Substitutions in a Minibinder Against a PilZ Domain-Containing Protein

The target is a PilZ domain-containing protein from Sphingomonadales.

Target sequence: MNAVFYSRPATPQRQREGERKSVRMIASIRERSATAHDAVISDLSRTGCRVSNIFLRAGNPIWVRFGHLAPIESRVIWARSDIAGIRFEHPLHPAVLDHITNRVAR

Starting binder sequence: MSAWEAFYEALEQGPDAGIELFEEALERLKRSGSREEFEQLINLLAIFQQYFGDPEAFEKLAEKIRRLLEQ

Predicted starting complex, target first:
Amino acid sequence: MNAVFYSRPATPQRQREGERKSVRMIASIRERSATAHDAVISDLSRTGCRVSNIFLRAGNPIWVRFGHLAPIESRVIWARSDIAGIRFEHPLHPAVLDHITNRVAR
Amino acid sequence: MSAWEAFYEALEQGPDAGIELFEEALERLKRSGSREEFEQLINLLAIFQQYFGDPEAFEKLAEKIRRLLEQ
């Protein structure tokens, strides 16, 4: 299954195969049927990101909202304490990733 | 008006009015042939689509963009 490298945290290397941007930004994260909470986003790539200052459960669907963009369907791949690894259900277009890191994060 | 200014104006007007602004810009770029401006517009359209993630609204936007590219 192709998702083995991205659906299960086996090693940090497999979670980081895509190009990652070192960012520090706030995004709004919502679980199903819950209120949204702000969290800190880091290690952002077209396929996912690392989030902190939020308690999530591995396997749960979440919606990540960067600025005024529509919520991005995502899934929690792993979670430990107040840190989690997130995969986007659909990879971001390269221009969208650049937009988020260069114009939304400011 | 720069491409970024047109993009932000399109976001404020919503998907239907914004598509009309992008349609006009695309027609101008097809005539001018500027590759750099064309690539910028395509990138802005990709970002624009990300702002309107409603599946129904997205399908309407995608259909309009397909019509633009067929011309």

All structures here are computational predictions, and all outcomes are computed from their binding interfaces rather than measured.

Mutant 1. Do Tyr51→Gln and Phe52→Tyr, in the binder's third helix, confer improved recognition of the target? Result: No, predicted recognition worsens sharply. Binder Tyr51 lies against target His68, Leu69 and His99 and hydrogen-bonds to His99, while Phe52 only grazes target Ala70. The mutant cannot be placed reliably on the target. Losing the well-connected Tyr51 ring is the likelier cause, though the paired substitutions leave that open.

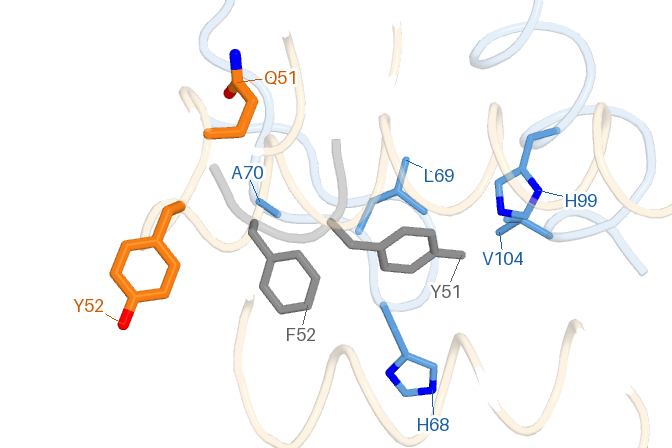
Tyr51→Gln and Phe52→Tyr are overlaid on the earlier pose, with old side chains gray, new ones orange, and target His68, Leu69, Ala70 and His99 blue. Throughout, dashed lines are the polar contacts of just the one model drawn; a bond that most other predictions lack is treated as absent in the text.

Mutant 2. How does predicted affinity change with Ala46→Asn, in the third helix? Result: Predicted affinity falls steeply. Binder Ala46 rests against target His93, and with asparagine no dependable binding mode emerges. A polar amide may be costly to strip of water where a methyl group meets the histidine ring.

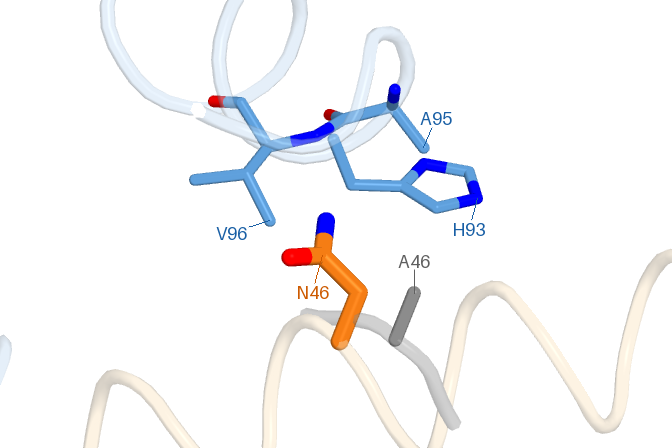
Ala46→Asn is overlaid on the earlier pose beside target His93, Ala95 and Val96.

Mutant 3. Where does the mutant with Asn43→His, Gln50→Arg and Tyr51→Arg land relative to the running best? Result: Far below it in the predictions. Along the binder's third helix, Asn43 touches target Ala95, Gln50 meets target Leu69 and Val96 and shares a backbone hydrogen bond with Ala70, and Tyr51 covers target His68, Leu69 and His99. The mutant finds no convincing position. Two charged arginines plausibly suit this partly nonpolar patch poorly, but no single substitution can be blamed.

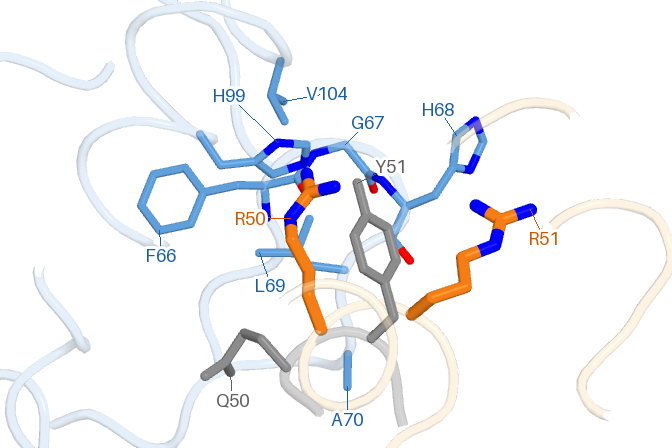
Gln50→Arg and Tyr51→Arg are overlaid on the earlier pose near target His68, Leu69, Ala70 and His99.

Mutant 4. Do Trp4→Pro and Glu37→Asp improve recognition of the target? Result: No, predicted recognition worsens. Trp4, in the binder's opening loop, leans on target Arg103, whereas Glu37 in the third helix has no lasting target contact. The mutant's placement is uncertain. Proline removes a broad aromatic surface and restricts the backbone, and either effect could contribute.

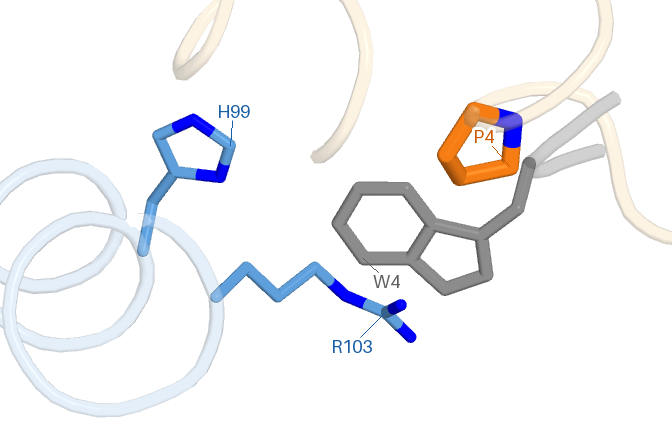
Trp4→Pro is overlaid on the earlier pose near target His99 and Arg103.

Mutant 5. What change in predicted affinity follows from Asn43→His and Tyr51→Lys? Result: Predicted affinity falls a long way. Binder Asn43 contacts target Ala95 and Tyr51 engages target His68, Leu69 and His99, but the mutant yields no trustworthy complex. As in mutants 1 and 3, a flexible polar chain replaces the tyrosine ring, which suggests a shared cause without isolating it.

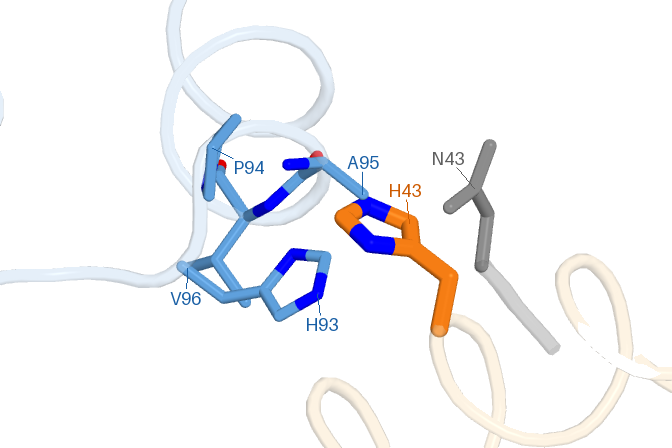
Asn43→His is overlaid on the earlier pose beside target His93, Pro94, Ala95 and Val96.

Mutant 6. Where does Tyr8→Phe, in the first helix, land relative to the running best? Result: Above it in the predictions, making this the new running best. Binder Tyr8 only brushes target His99 and Arg103, whereas Phe8 settles against Ala95, Val96 and His99. Removing the hydroxyl probably lets the ring lie on this largely nonpolar stretch of target helix. The binder also adopts a different pose, in which its Trp4 meets target Ala95 and its Asn43 hydrogen-bonds to target His93.

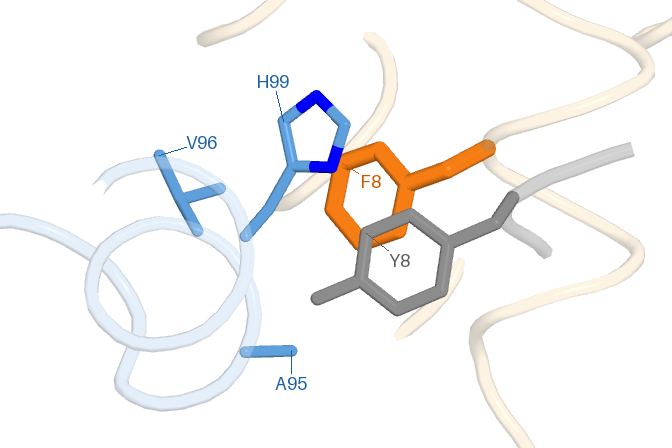
Tyr8→Phe appears beside target Ala95, Val96 and His99, with the old binder overlaid on the new pose.

Mutant 7. Do Glu9→Leu, Glu39→Asp and Gln50→Met confer improved recognition? Result: No, predicted recognition worsens greatly. Binder Glu9 in the first helix and Glu39 in the third make no persistent target contact. Gln50 now hydrogen-bonds to the backbone of target Pro91 and His93 and touches Leu92. The mutant has no reliable pose, perhaps because methionine lacks the amide suited to those bonds.

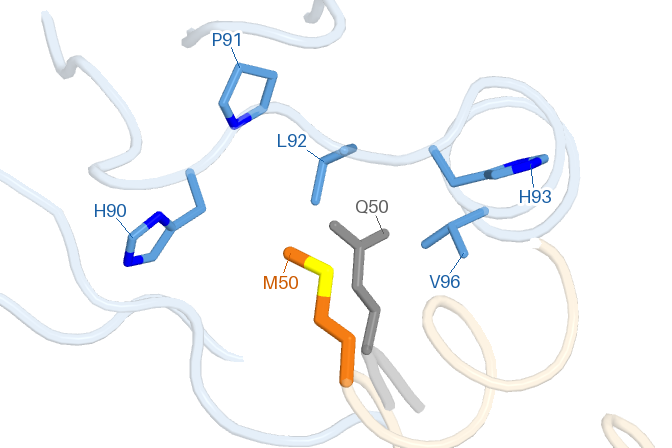
Gln50→Met is overlaid on the earlier pose near target Pro91, Leu92 and His93.

Mutant 8. How does predicted affinity respond to Trp4→Tyr, Asn43→His and Ala46→Val? Result: Predicted affinity rises, and all three substitutions join the running best. The pose shifts, and binder Tyr4 reaches target His93 as well as the Ala95 that tryptophan touches. Binder His43 keeps asparagine's hydrogen bond and packing with His93, and Val46 presses on that same target residue, which alanine scarcely reaches. Fuller enclosure of His93 may explain the gain, but the credit belongs to the set.

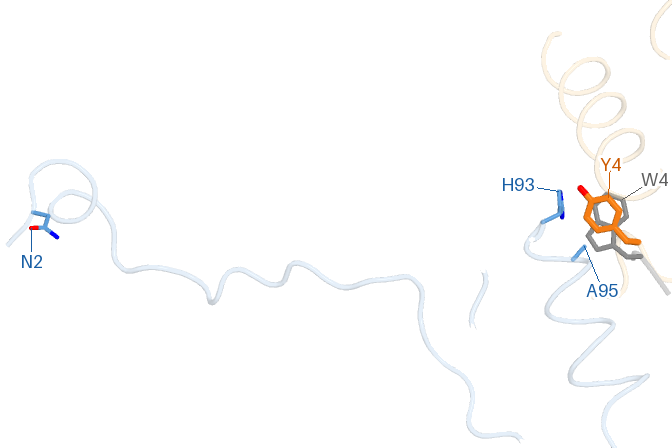
Trp4→Tyr appears with target Asn2, His93 and Ala95.

Mutant 9. Where does Ile47→Val, in the third helix, land relative to the running best? Result: Far below it in predicted affinity. Binder Ile47 nestles among target His93, Ala95 and Val96, and with valine there is no secure placement. Both side chains are branched and nonpolar, so the likely difference is reach: one carbon fewer may leave this site underfilled.

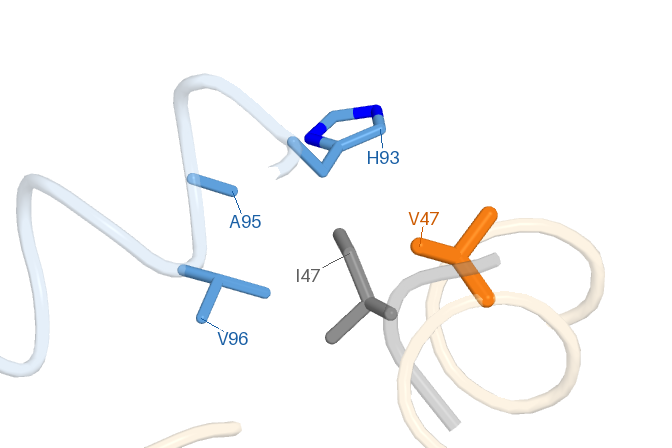
Ile47→Val appears with target His93, Ala95 and Val96.

Mutant 10. Do Phe8→Gln, Gln50→Met and Tyr51→Trp improve recognition of the target? Result: No, predicted recognition is much worse. In the running best, Phe8 covers target Ala95, Val96 and His99, Gln50 bonds to the target backbone, and Tyr51 meets target Leu69 while its backbone hydrogen-bonds to that of Ala70. The mutant gives no credible arrangement. A lost ring, a lost amide or tryptophan's extra bulk could each be responsible.

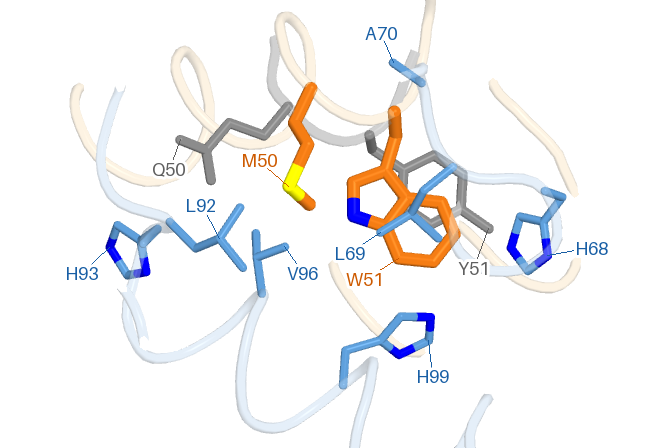
Gln50→Met and Tyr51→Trp are overlaid on the earlier pose near target Leu69, Ala70, Leu92 and His93.

Mutant 11. What happens to predicted affinity with Phe8→His and Ile47→Tyr? Result: Predicted affinity falls sharply. Binder Phe8 and Ile47 both lie against target Ala95 and Val96, and the mutant cannot be positioned with confidence. Histidine adds polarity, and tyrosine adds bulk and a hydroxyl, so either may fit badly against these small nonpolar side chains.

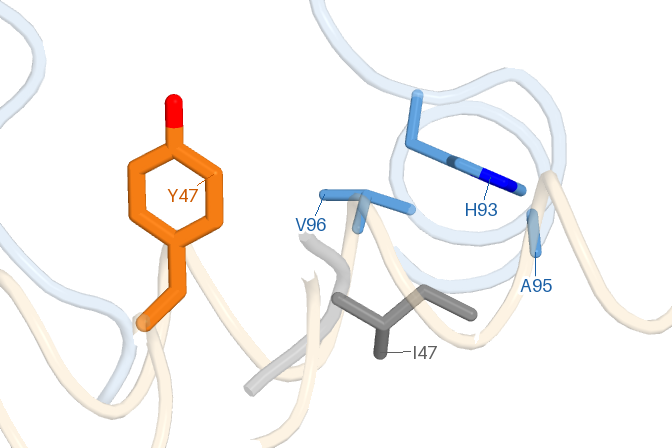
Ile47→Tyr is overlaid on the earlier pose beside target His93, Ala95 and Val96.

Mutant 12. Where does Glu63→Asp, in the fourth helix, land relative to the running best? Result: About on par in the predictions, and it is not carried forward. Neither side chain makes regular contact with the target. Shortening a residue outside the interface while keeping its charge appears to matter little here.

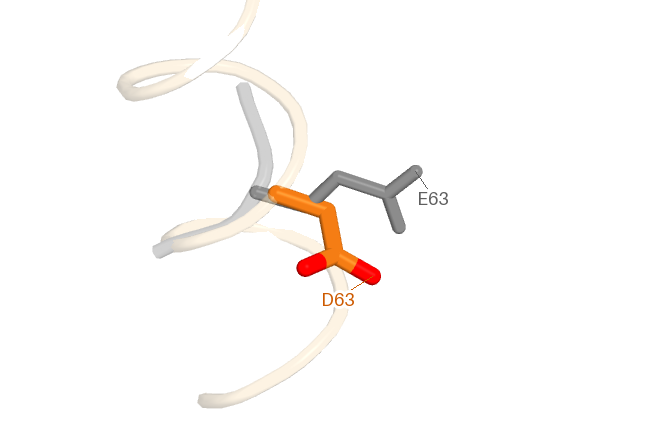
Glu63→Asp appears with no target residue close enough to draw.

Mutant 13. Do His43→Ser and Gln50→Met confer improved recognition? Result: No, predicted recognition deteriorates badly. Binder His43 packs against and hydrogen-bonds to target His93, while Gln50 bonds to the backbone of target Pro91 and His93. No dependable pose remains. Serine may be too short, and methionine at 50 again accompanies a large loss, though neither is tested alone.

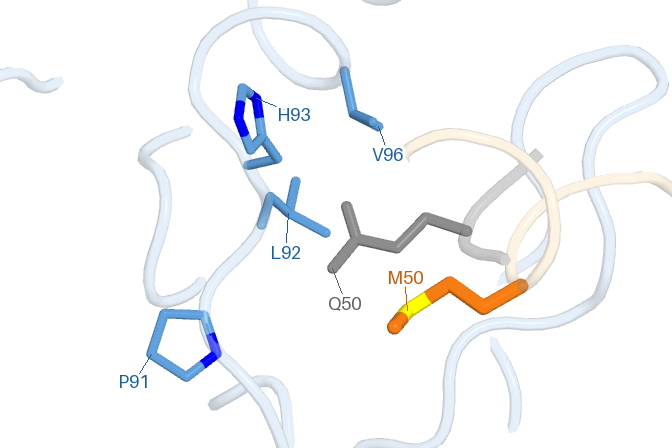
Gln50→Met appears with target Pro91, Leu92, His93 and Val96.

Mutant 14. How does predicted affinity change with Glu23→Asp, in the second helix? Result: Predicted affinity rises greatly, and this mutant becomes the running best. Neither glutamate nor aspartate holds a target contact, so the contacts do not explain the gain. An indirect effect on the binder's fold is possible, but that is conjecture.

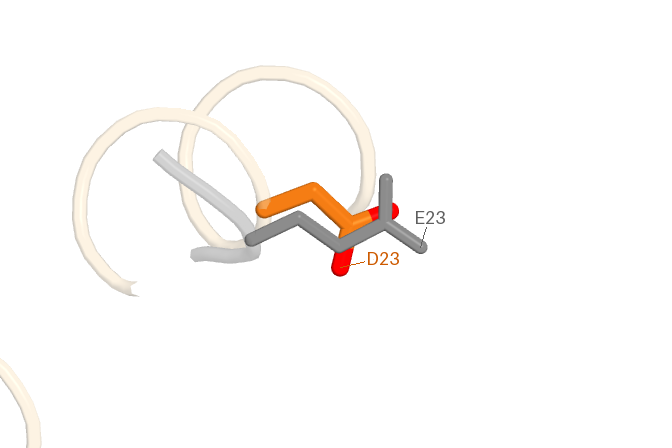
Glu23→Asp appears with no target residue close enough to draw.

Mutant 15. Where does the mutant with Phe8→Tyr and Glu12→Lys land relative to the running best? Result: Far below it in the predictions. In the binder's first helix, Phe8 sits on target Ala95, Val96 and His99, and Glu12 forms a salt bridge with target Arg103. The mutant lacks a convincing binding mode. Both substitutions are suspect: tyrosine restores the hydroxyl removed in mutant 6, and lysine brings a positive charge toward arginine.

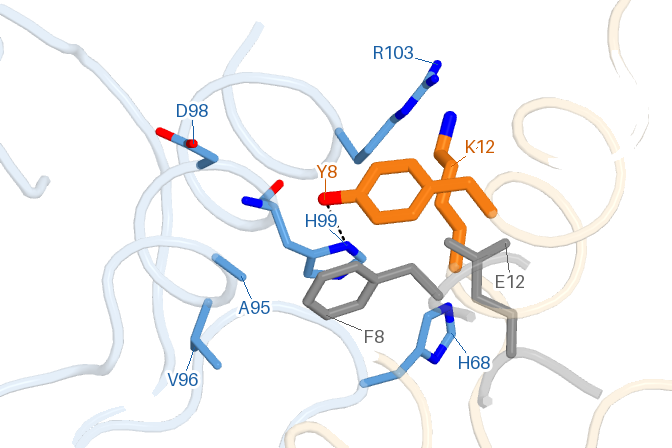
Phe8→Tyr and Glu12→Lys appear with target Ala95, Val96, His99 and Arg103.

Mutant 16. Do Leu11→Ala, Phe22→Tyr and Ile42→Glu improve recognition of the target? Result: No, predicted recognition worsens. The original residues, in the binder's first, second and third helices respectively, have no consistent target contact. Afterward the pose shifts, and of the three only Glu42 reaches the target, skimming its Phe5. The contacts explain little, although making hydrophobic residues smaller or more polar could disturb the binder's own packing.

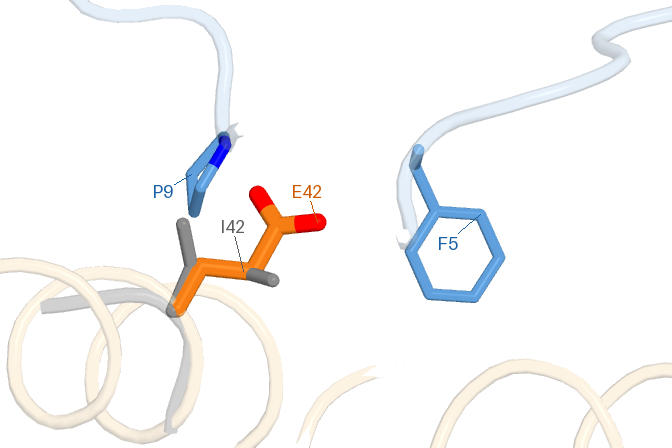
Ile42→Glu appears near target Phe5 and Pro9, with the old binder overlaid on the new pose.

Mutant 17. What change in predicted affinity follows from Glu9→Asp and Ala62→Leu? Result: Predicted affinity rises, and both substitutions enter the running best. Binder Glu9 has no stable partner on the target, but Asp9 forms a salt bridge with target Arg103, joining binder Glu12. Position 62, in the fourth helix, stays outside the interface. The added charge pair is a plausible reason, though an indirect contribution from leucine cannot be excluded.

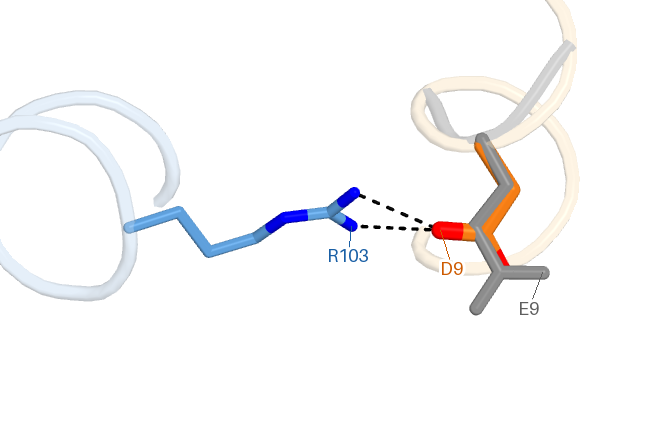
Glu9→Asp appears with target Arg103.

Mutant 18. Where does His43→Arg land relative to the running best? Result: Far below it in predicted affinity. Binder His43 both hydrogen-bonds to target His93 and lies against it, whereas Arg43 makes only glancing contact. This lone substitution suggests that the site needs a compact hydrogen-bonding group, such as histidine or asparagine, and that a long charged chain fits poorly.

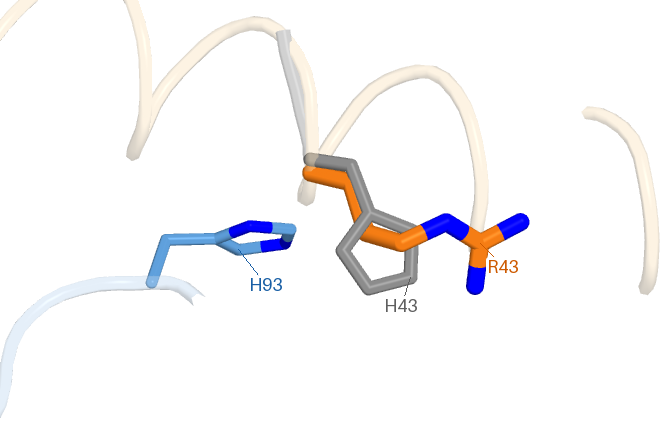
His43→Arg appears with target His93.

Mutant 19. Does Phe52→Arg, in the third helix, confer improved recognition? Result: No, predicted recognition worsens severely. Both side chains merely brush target Ala70, so that contact does not account for the loss. The pose shifts, however, and phenylalanine may help support the binder's fold or orientation in a way a charged side chain cannot.

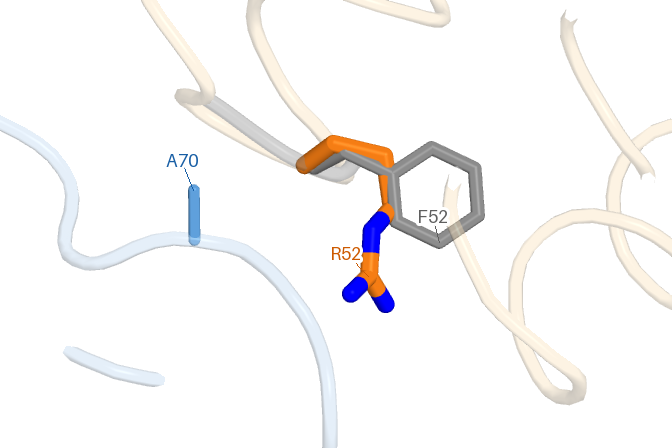
Phe52→Arg appears with target Ala70.

The best design overall is mutant 17, which is predicted to bind far better than the starting design and has a confidently modelled interface. It carries Trp4→Tyr, Tyr8→Phe, Glu9→Asp, Glu23→Asp, Asn43→His, Ala46→Val and Ala62→Leu.

Final binder sequence: MSAYEAFFDALEQGPDAGIELFDEALERLKRSGSREEFEQLIHLLVIFQQYFGDPEAFEKLLEKIRRLLEQ

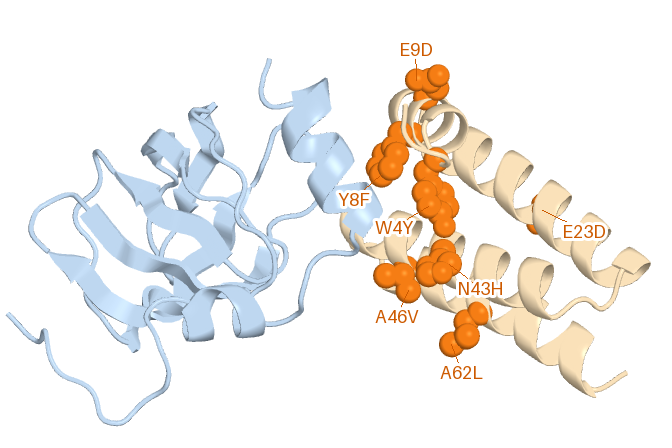
The whole final complex shows the target in pale blue, the binder in pale orange, and side chains that differ from the start as orange spheres.

What, then, does this target want from a binder? The predictions favor closely fitted nonpolar side chains over target Ala95 and Val96, namely phenylalanine at binder position 8 and isoleucine at 47, each supported by a single substitution. Around target His93 they favor a compact hydrogen-bonding residue at 43, with binder His43, Tyr4 and Val46 succeeding as a group.

Along the target's loops, the favored design keeps binder Gln50 for hydrogen bonds to the backbone of target Pro91 and His93, and binder Tyr51 to lie against target Leu69 and nearby His99 while pairing backbones with Ala70. Acidic residues at binder positions 9 and 12 complement target Arg103. The evidence for these four positions comes from modelled contacts and combined substitutions, so it is less direct. Binder Asp23 and Phe52 are also strongly favored, for reasons the contacts do not reveal.

The predictions disfavor a ring hydroxyl at binder position 8, shortening 47 to valine, asparagine at 46, and arginine at 43 or 52. More tentatively, they argue against replacing Gln50 or Tyr51, putting a positive charge opposite target Arg103, or assuming that a hydrophobic binder residue is free to change because it does not touch the target.